# A nanobody against a HigB family toxin

An arginine on a target loop stands out at this site, where the starting nanobody meets it with three aspartates. The target is a HigB family toxin of a type II toxin-antitoxin system from Pasteurellaceae. Every structure and binding outcome here comes from computation rather than experiment.

Target: MIILGKNKLYAYVKKHPNAKSSIEDWIAIMETVQFKKPQDIKDCFRSVDFLAKNHCIFNISGNNHRLFVKVVYVAGNMIVRWIGTHSEYDKVDFNKLIDKGESNETIN

Starting nanobody: EVQLVESGGGLVQAGGSLRLSCAASGRTSSIIAVGWFRQAPGKERTFVARILRNAPNTYYADSVKGRFTISRDNAKNTVYLQMNSLKPEDTAIYYCAADVKFDGGDEYDYWGQGTQVTVSS

Predicted complex (target, then binder):
């Protein structure tokens, strides 16, 4: 997969150095594998939440961090939309982020 | 299913070296990462090192950095732990473990039986 928006991941690692190894491993796994459908992601990841419009939430460093992405299966792209701590994740309305991101997606 | 077999343990004098091997069989293409762990007598199992199967990414416990090197040979489905400058504190049973689903945590799906490493002064 090609990862778009890696700058969000690197900025997060600066603020949360304990996530560095797990985020670097997530990047390496994504860049070596092609996911064609949601089941392919389920086969590689112990826990992943699937949301509307091909959005996913990954666990990073077990349950400590959450990574919100859009998957474009046809193009083989993962678009990093948001990353945060577990406590920040509990406060986010991802349905609103999905709606906002869909209106902005065509600009990128 | 994945099966793991460690080898290369033994008795060595302090300052010596050993190379451990972890041979994987079965569904080895499902392996994402291989880790080494160790358990000293009367203590809990602790992390030593980890390597990704399909990337150069490695990670070491602070206690072994600069002395131990993890490497792999994917053609042989084998992961190695080169242990240099061994100390009596390195005495333990060494286990390899394989992770077939990523979550970035310490949960490994398959474990070997272990190999004894004894470092004498």
């Amino acid at each position: 997969m090609i990862i778009l928006g890696k700058n969000k991941l690197y900025a997060y690692v600066k603020k949360h150095p304990n996530a560095k190894s797990s985020i670097e491993d997530w990047i390496a796994i994504m860049e070596t594998v092609q996911f064609k459908k949601p089941q392919d992601i389920k086969d590689c990841f112990r826990s992943v939440d699937f949301l509307a419009k091909n959005h996913c939430i990954f666990n990073i460093s077990g349950n400590n961090h959450r990574l919100f992405v859009k998957v474009v299966y046809v193009a083989g792209n993962m678009i990093v939309r948001w990353i945060g701590t577990h406590s920040e994740y509990d406060k986010v309305d991802f349905n609103k982020l999905i709606d906002k991101g869909e209106s902005n997606e065509t600009i990128n | 299913e994945v099966q793991l077999v460690e080898s290369g343990g033994g008795l060595v004098q302090a300052g010596g070296s050993l190379r451990l091997s972890c041979a994987a069989s079965g569904r080895t293409s499902s392996i994402i990462a291989v880790g080494w762990f160790r358990q000293a007598p009367g203590k809990e199992r602790t992390f030593v090192a980890r390597i990704l199967r399909n990337a150069p990414n490695t990670y070491y416990a602070d206690s072994v950095k600069g002395r131990f090197t993890i490497s792999r040979d994917n053609a042989k489905n084998t992961v190695y732990l080169q242990m240099n400058s061994l100390k009596p504190e390195d005495t333990a049973i060494y286990y390899c473990a394989a992770d077939v689903k990523f979550d970035g945590g310490d949960e490994y799906d398959y474990w070997g039986q272990g190999t004894q490493v004894t470092v004498s002064s």

Numbering runs sequentially along each chain, without an antibody scheme. The binder's CDR3 loop surrounds that arginine, Arg46, while CDR2 faces a target helix carrying Asp25. Each variant is compared with the working design, the best so far.

## Around the rim of the site

What follows from changing the binder's isoleucine 32 to arginine?

Prediction: Predicted affinity is lower. In CDR1, Ile32 rests against the target's Ile29 and Cys44, a largely nonpolar patch that probably suits a long, charged side chain poorly. The variant has no reliable pose.

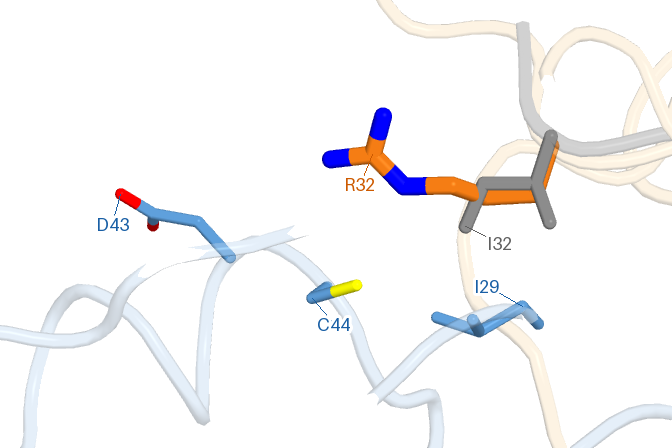
Isoleucine 32 to arginine near target Ile29, Asp43 and Cys44, with the old side chain gray, the new one orange and the target blue. The close-ups each come from a single predicted structure, whose polar contacts are dashed; the text goes by what most predictions agree on, which may be fewer bonds.

What about isoleucine 32 to alanine, with aspartate 109 to glutamate?

Prediction: The pair lowers predicted affinity and leaves the pose uncertain. Alanine may be too short for the nonpolar patch, while glutamate could misalign the salt bridge from CDR3's Asp109 to target Arg46. Either could be responsible.

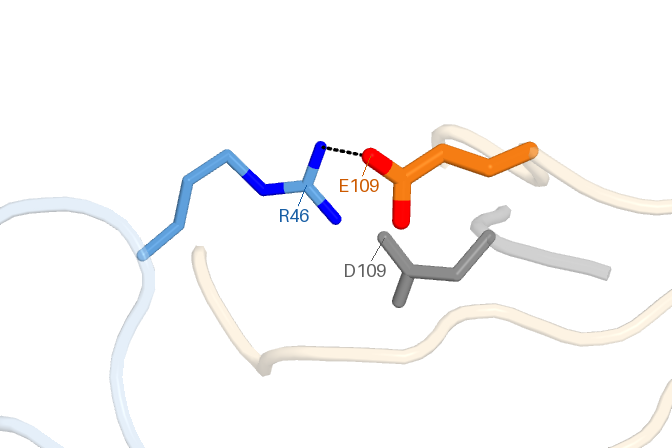
Aspartate 109 to glutamate beside target Arg46.

Does serine 30 to asparagine matter?

Prediction: Predicted affinity is essentially unchanged. Neither side chain at this CDR1 position keeps a contact with the target, and the working design retains serine.

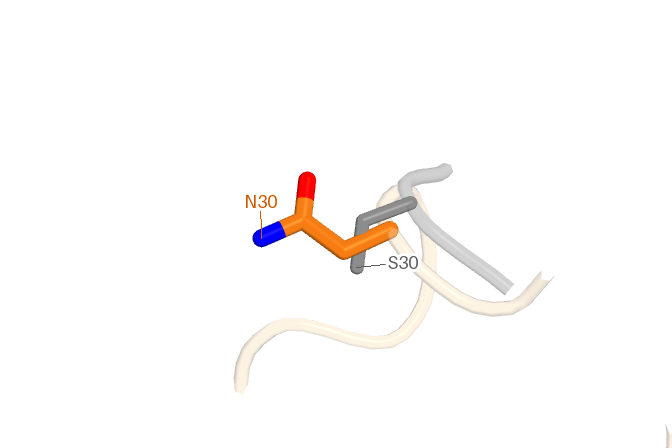
Serine 30 to asparagine, with no target residue close enough to draw.

How does asparagine 57 to methionine fare alongside lysine 101 to leucine?

Prediction: Predicted affinity is lower, with no dependable pose. CDR2's Asn57 hydrogen-bonds to target Asp25 and the Glu24 backbone. CDR3's Lys101 lies along target residues 43 to 46 and hydrogen-bonds to the Lys42 backbone. Neither replacement side chain can donate such bonds, a plausible cost at either position.

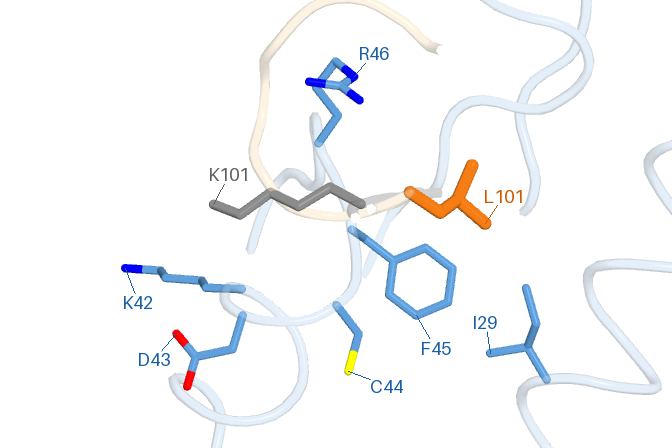
Lysine 101 to leucine, laid onto the earlier pose, by target Ile29 and Lys42 through Arg46.

What happens on changing glycine 105 to aspartate?

Prediction: This variant has lower predicted affinity. Gly105 in CDR3 only grazes the target's Ser61 and Gly62. With the new pose unresolved, crowding or reduced loop flexibility are only possible explanations.

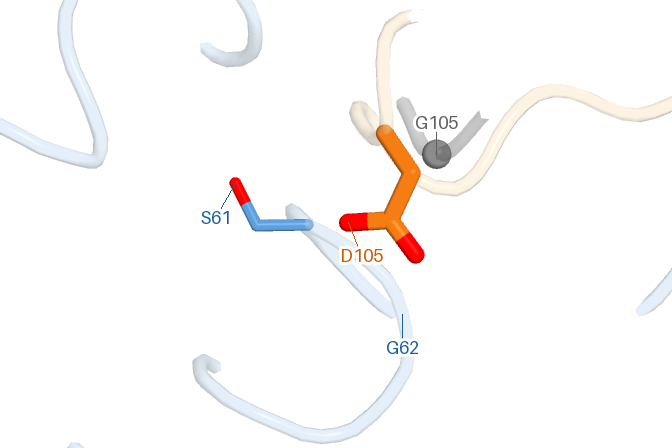
Glycine 105 to aspartate near target Ser61 and Gly62.

## The Arg46 loop and the Asp25 helix

What does aspartate 99 to glutamine do?

Prediction: Predicted affinity is higher, and Gln99 enters the working design. CDR3's Asp99 forms a salt bridge with target Arg46, whereas glutamine makes no lasting contact. Binder Lys101 also loses its packing on Asp43, and Asp103 its backbone bond to Gly62. These losses do not explain the gain, though removing one of several clustered acids may ease repulsion within the loop.

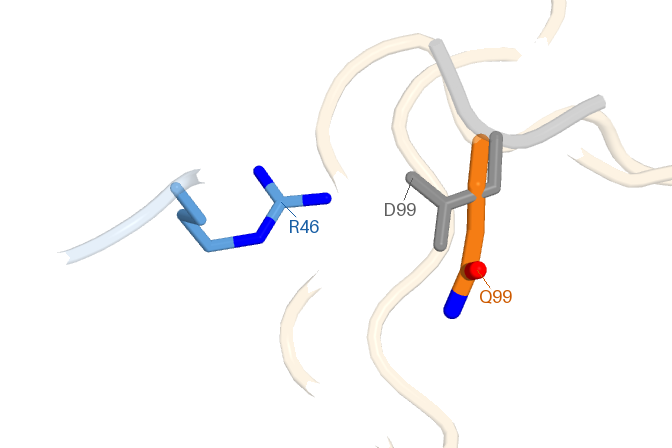
Aspartate 99 to glutamine beside target Arg46.

And aspartate 103 to glycine?

Prediction: Here predicted affinity is lower. Asp103 in CDR3 packs against target Arg46, pairs with its charge and makes a backbone hydrogen bond to Ser61. Glycine merely brushes Asn59 and Gly62. Binder Tyr59 gains contacts with Asp25, but Asn57 loses both hydrogen bonds and Ile32 leaves Cys44, suggesting that Asp103 helps seat the whole nanobody.

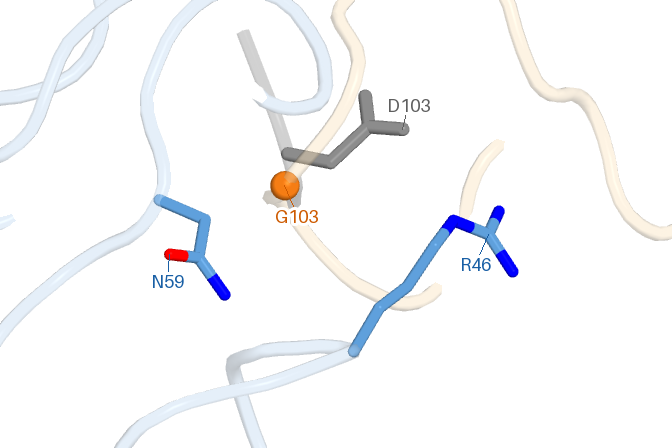
Aspartate 103 to glycine near target Arg46 and Asn59.

What comes of arginine 50 to valine together with leucine 52 to glutamate?

Prediction: Predicted affinity is far lower, and no clear pose emerges. In CDR2, Arg50 forms a salt bridge with target Asp25, and Leu52 packs against the same residue. Removing the positive partner while adding an acid nearby probably makes this patch repulsive.

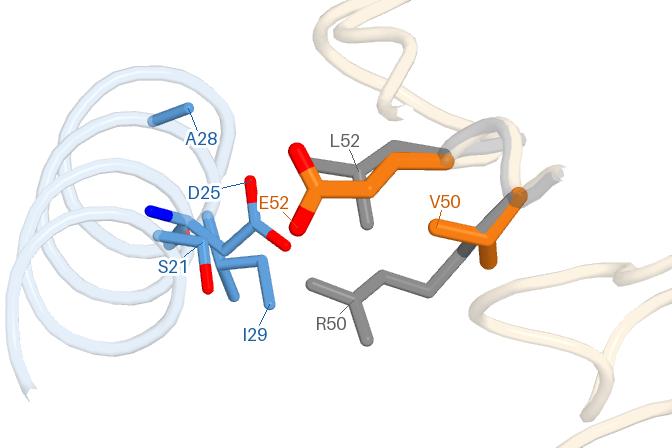
Arginine 50 to valine and leucine 52 to glutamate, laid onto the earlier pose, near target Ser21, Asp25, Ala28 and Ile29.

How does the binder respond to alanine 55 to isoleucine plus aspartate 103 to serine?

Prediction: A large drop in predicted affinity follows, with an uncertain pose. CDR2's Ala55 only skims target Ala28, so isoleucine might crowd the helix. Serine cannot replace the charge that Asp103 offers Arg46. The two effects cannot be separated.

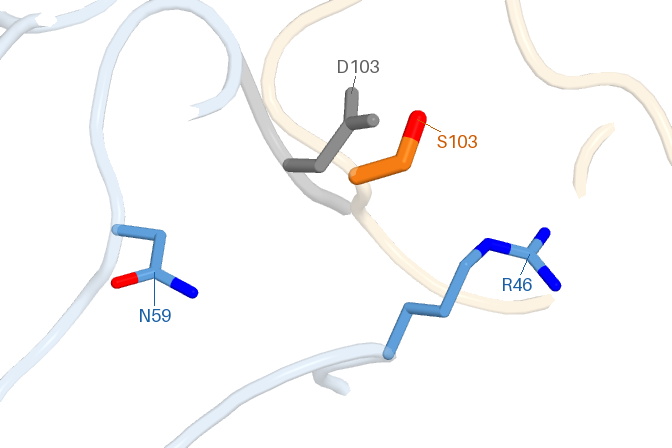
Aspartate 103 to serine near target Arg46 and Asn59.

What is the effect of leucine 52 to arginine?

Prediction: Predicted affinity is much lower. Although arginine could in principle pair with target Asp25, the variant finds no convincing pose. Leucine's compact, nonpolar fit against the helix seems to matter more than added charge, particularly with binder Arg50 already there.

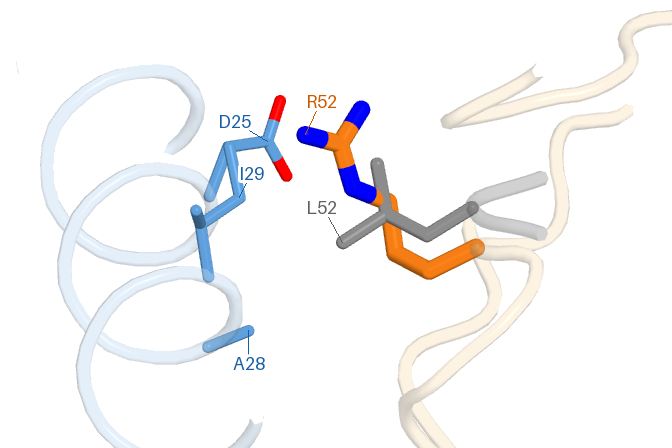
Leucine 52 to arginine near target Asp25, Ala28 and Ile29.

What if the substitutions are asparagine 57 to aspartate and aspartate 103 to arginine?

Prediction: The combination has far lower predicted affinity and no trustworthy pose. Each substitution brings like charges together where the working design has favorable contacts: binder Asp57 by target Glu24 and Asp25, and binder Arg103 by target Arg46.

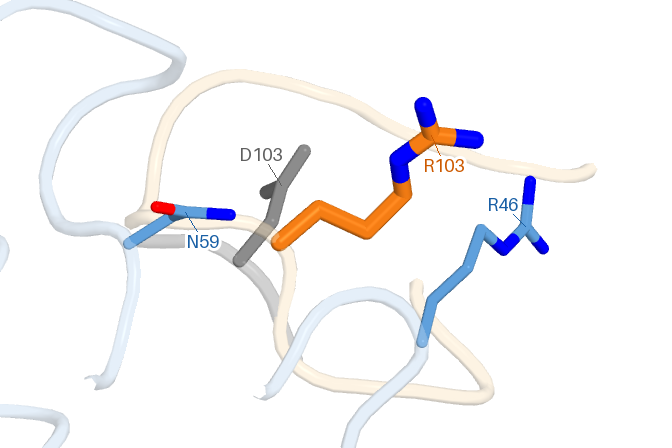
Aspartate 103 to arginine, from the double variant, near target Arg46 and Asn59.

How does aspartate 103 to arginine fare alone?

Prediction: Predicted affinity is again far lower, with the pose unresolved. Reversing the charge that faces target Arg46 is thus enough for a large loss, leaving the effect of Asp57 unknown. Together with the glycine and serine variants, this suggests a need for an acid here.

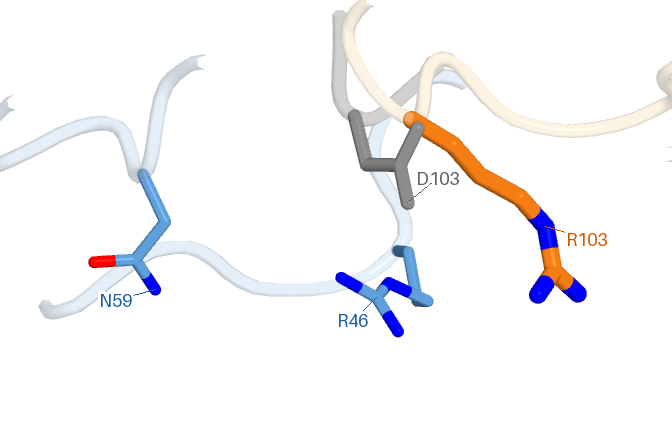
Aspartate 103 to arginine, on its own, near target Arg46 and Asn59.

What does glycine 104 to serine bring?

Prediction: It brings lower predicted affinity. The backbone of Gly104 in CDR3 hydrogen-bonds to target Ser22, while serine only lightly touches Arg46. Binder Lys101 and Asp103 pick up new contacts, but Lys101 and Phe102 lose their backbone bonds to Arg46, and Ile32 leaves Cys44. A side chain here appears to reshape the loop.

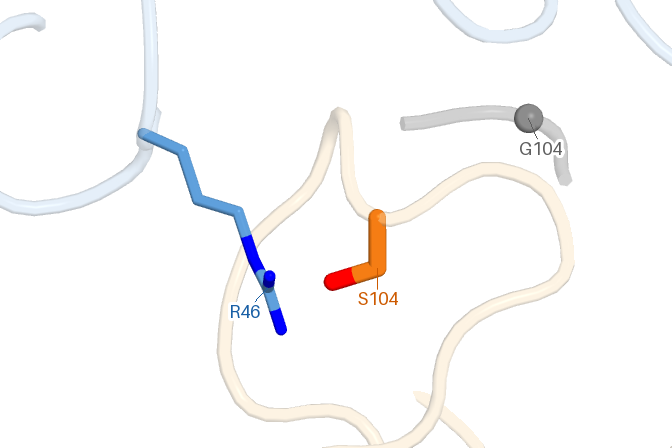
Glycine 104 to serine near target Arg46, with the old binder laid onto the new pose.

## The helix face and the residues behind it

Does arginine 53 to tryptophan change anything?

Prediction: Predicted affinity is higher, so the working design takes Trp53. Neither residue at this CDR2 position holds a target contact, although binder Asp103 regains its backbone bond to Gly62. The benefit is presumably indirect, and the contacts do not reveal its cause.

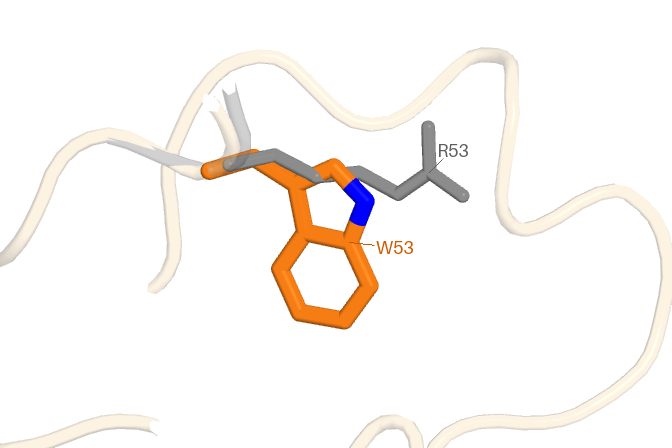
Arginine 53 to tryptophan, with no target residue close enough to draw.

What results from leucine 52 to asparagine with aspartate 106 to glutamine?

Prediction: Predicted affinity is far lower. Asn52 trades packing on target Asp25 for a hydrogen bond. In CDR3, Gln106 rests on Ser61 and Gly62, without the bond Asp106 makes to the Gly62 backbone. Binder Phe102 gains contact with Ile60, but Asn57 loses both hydrogen bonds and Lys101 its bond to Lys42. Asn52 may displace Asn57, though either substitution could be the cause.

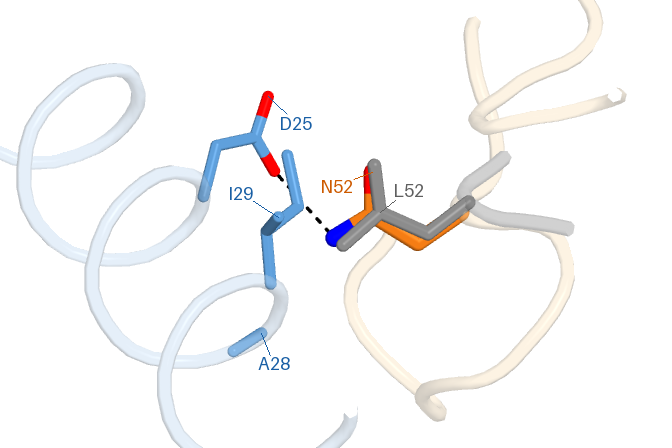
Leucine 52 to asparagine near target Asp25, Ala28 and Ile29.

What about alanine 33 to methionine combined with valine 34 to isoleucine?

Prediction: The pair gives higher predicted affinity, and both substitutions join the working design. Neither original CDR1 residue has a steady target contact; Met33 just reaches Asp25, while Ile34 stays clear. Binder Arg50 gains a hydrogen bond to Ser21, and Asp103 loses its bond to Gly62. The larger side chains may brace the binding loops, but neither can be credited alone.

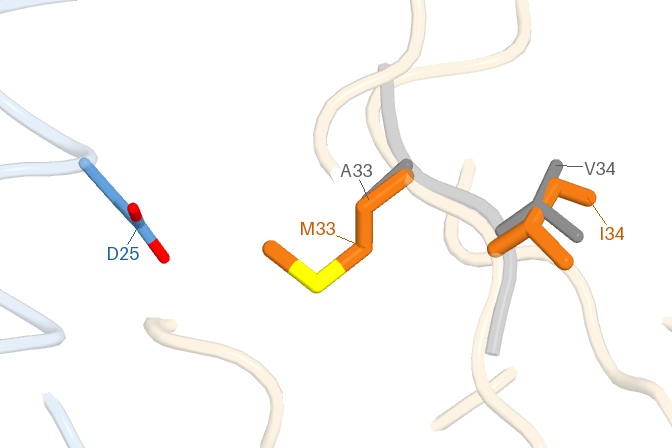
Alanine 33 to methionine and valine 34 to isoleucine, with target Asp25.

How do asparagine 57 to arginine and glycine 104 to valine fare together?

Prediction: Predicted affinity is much lower. Arg57 replaces asparagine's hydrogen bonds with salt bridges to target Glu24 and Asp25, and packs on Glu24 and Ala28. Val104 presses against Ser22 and Asp25, where glycine now only grazes Ser22. Binder Arg50 loses its bond to Ser21. The added contacts do not explain the drop, but valine may distort CDR3, as serine seems to.

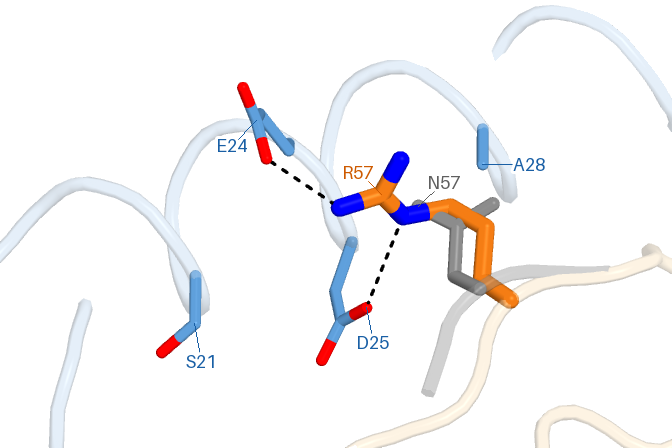
Asparagine 57 to arginine near target Ser21, Glu24, Asp25 and Ala28.

## The whole interface

The best design overall carries Met33, Ile34, Trp53 and Gln99. Its predicted affinity is far higher than the starting nanobody's, and its interface is modelled with moderate confidence.

Final nanobody: EVQLVESGGGLVQAGGSLRLSCAASGRTSSIIMIGWFRQAPGKERTFVARILWNAPNTYYADSVKGRFTISRDNAKNTVYLQMNSLKPEDTAIYYCAAQVKFDGGDEYDYWGQGTQVTVSS

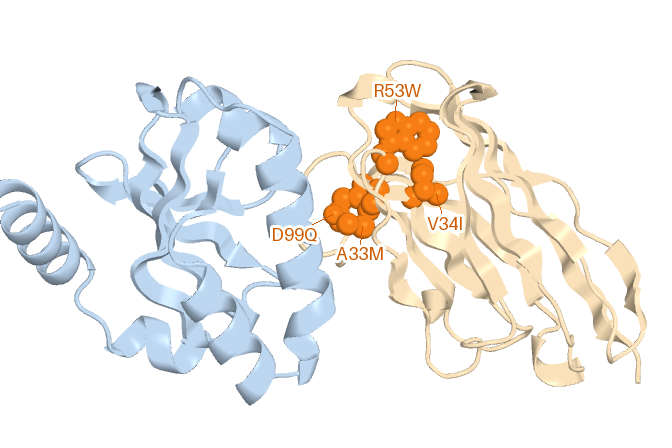
The final complex, with the target pale blue, the binder pale orange and side chains that differ from the start as orange spheres.

At the target's Arg46 loop, the predictions favor aspartate at binder position 103, supported by salt bridges from Glu107 and Asp109, with neutral glutamine at 99. Lys101 follows the loop, while aromatic Phe102, never substituted here, packs among target Asp25, Trp26, Ile29 and Phe45. Glycine is preferred at 104 and 105.

At the Asp25 helix, they favor nonpolar Ile32 and Leu52, a positive Arg50 and a hydrogen-bonding Asn57, although positions 50 and 57, like 101 and 109, change only in paired substitutions. Larger hydrophobic residues are favored just outside the main contacts, at 53 and at 33 and 34 together.

The predictions argue against a positive charge facing Arg46, charged or polar replacements for the packing residues, and added bulk at the CDR3 glycines. Extra contacts alone are a poor guide to predicted affinity against this target.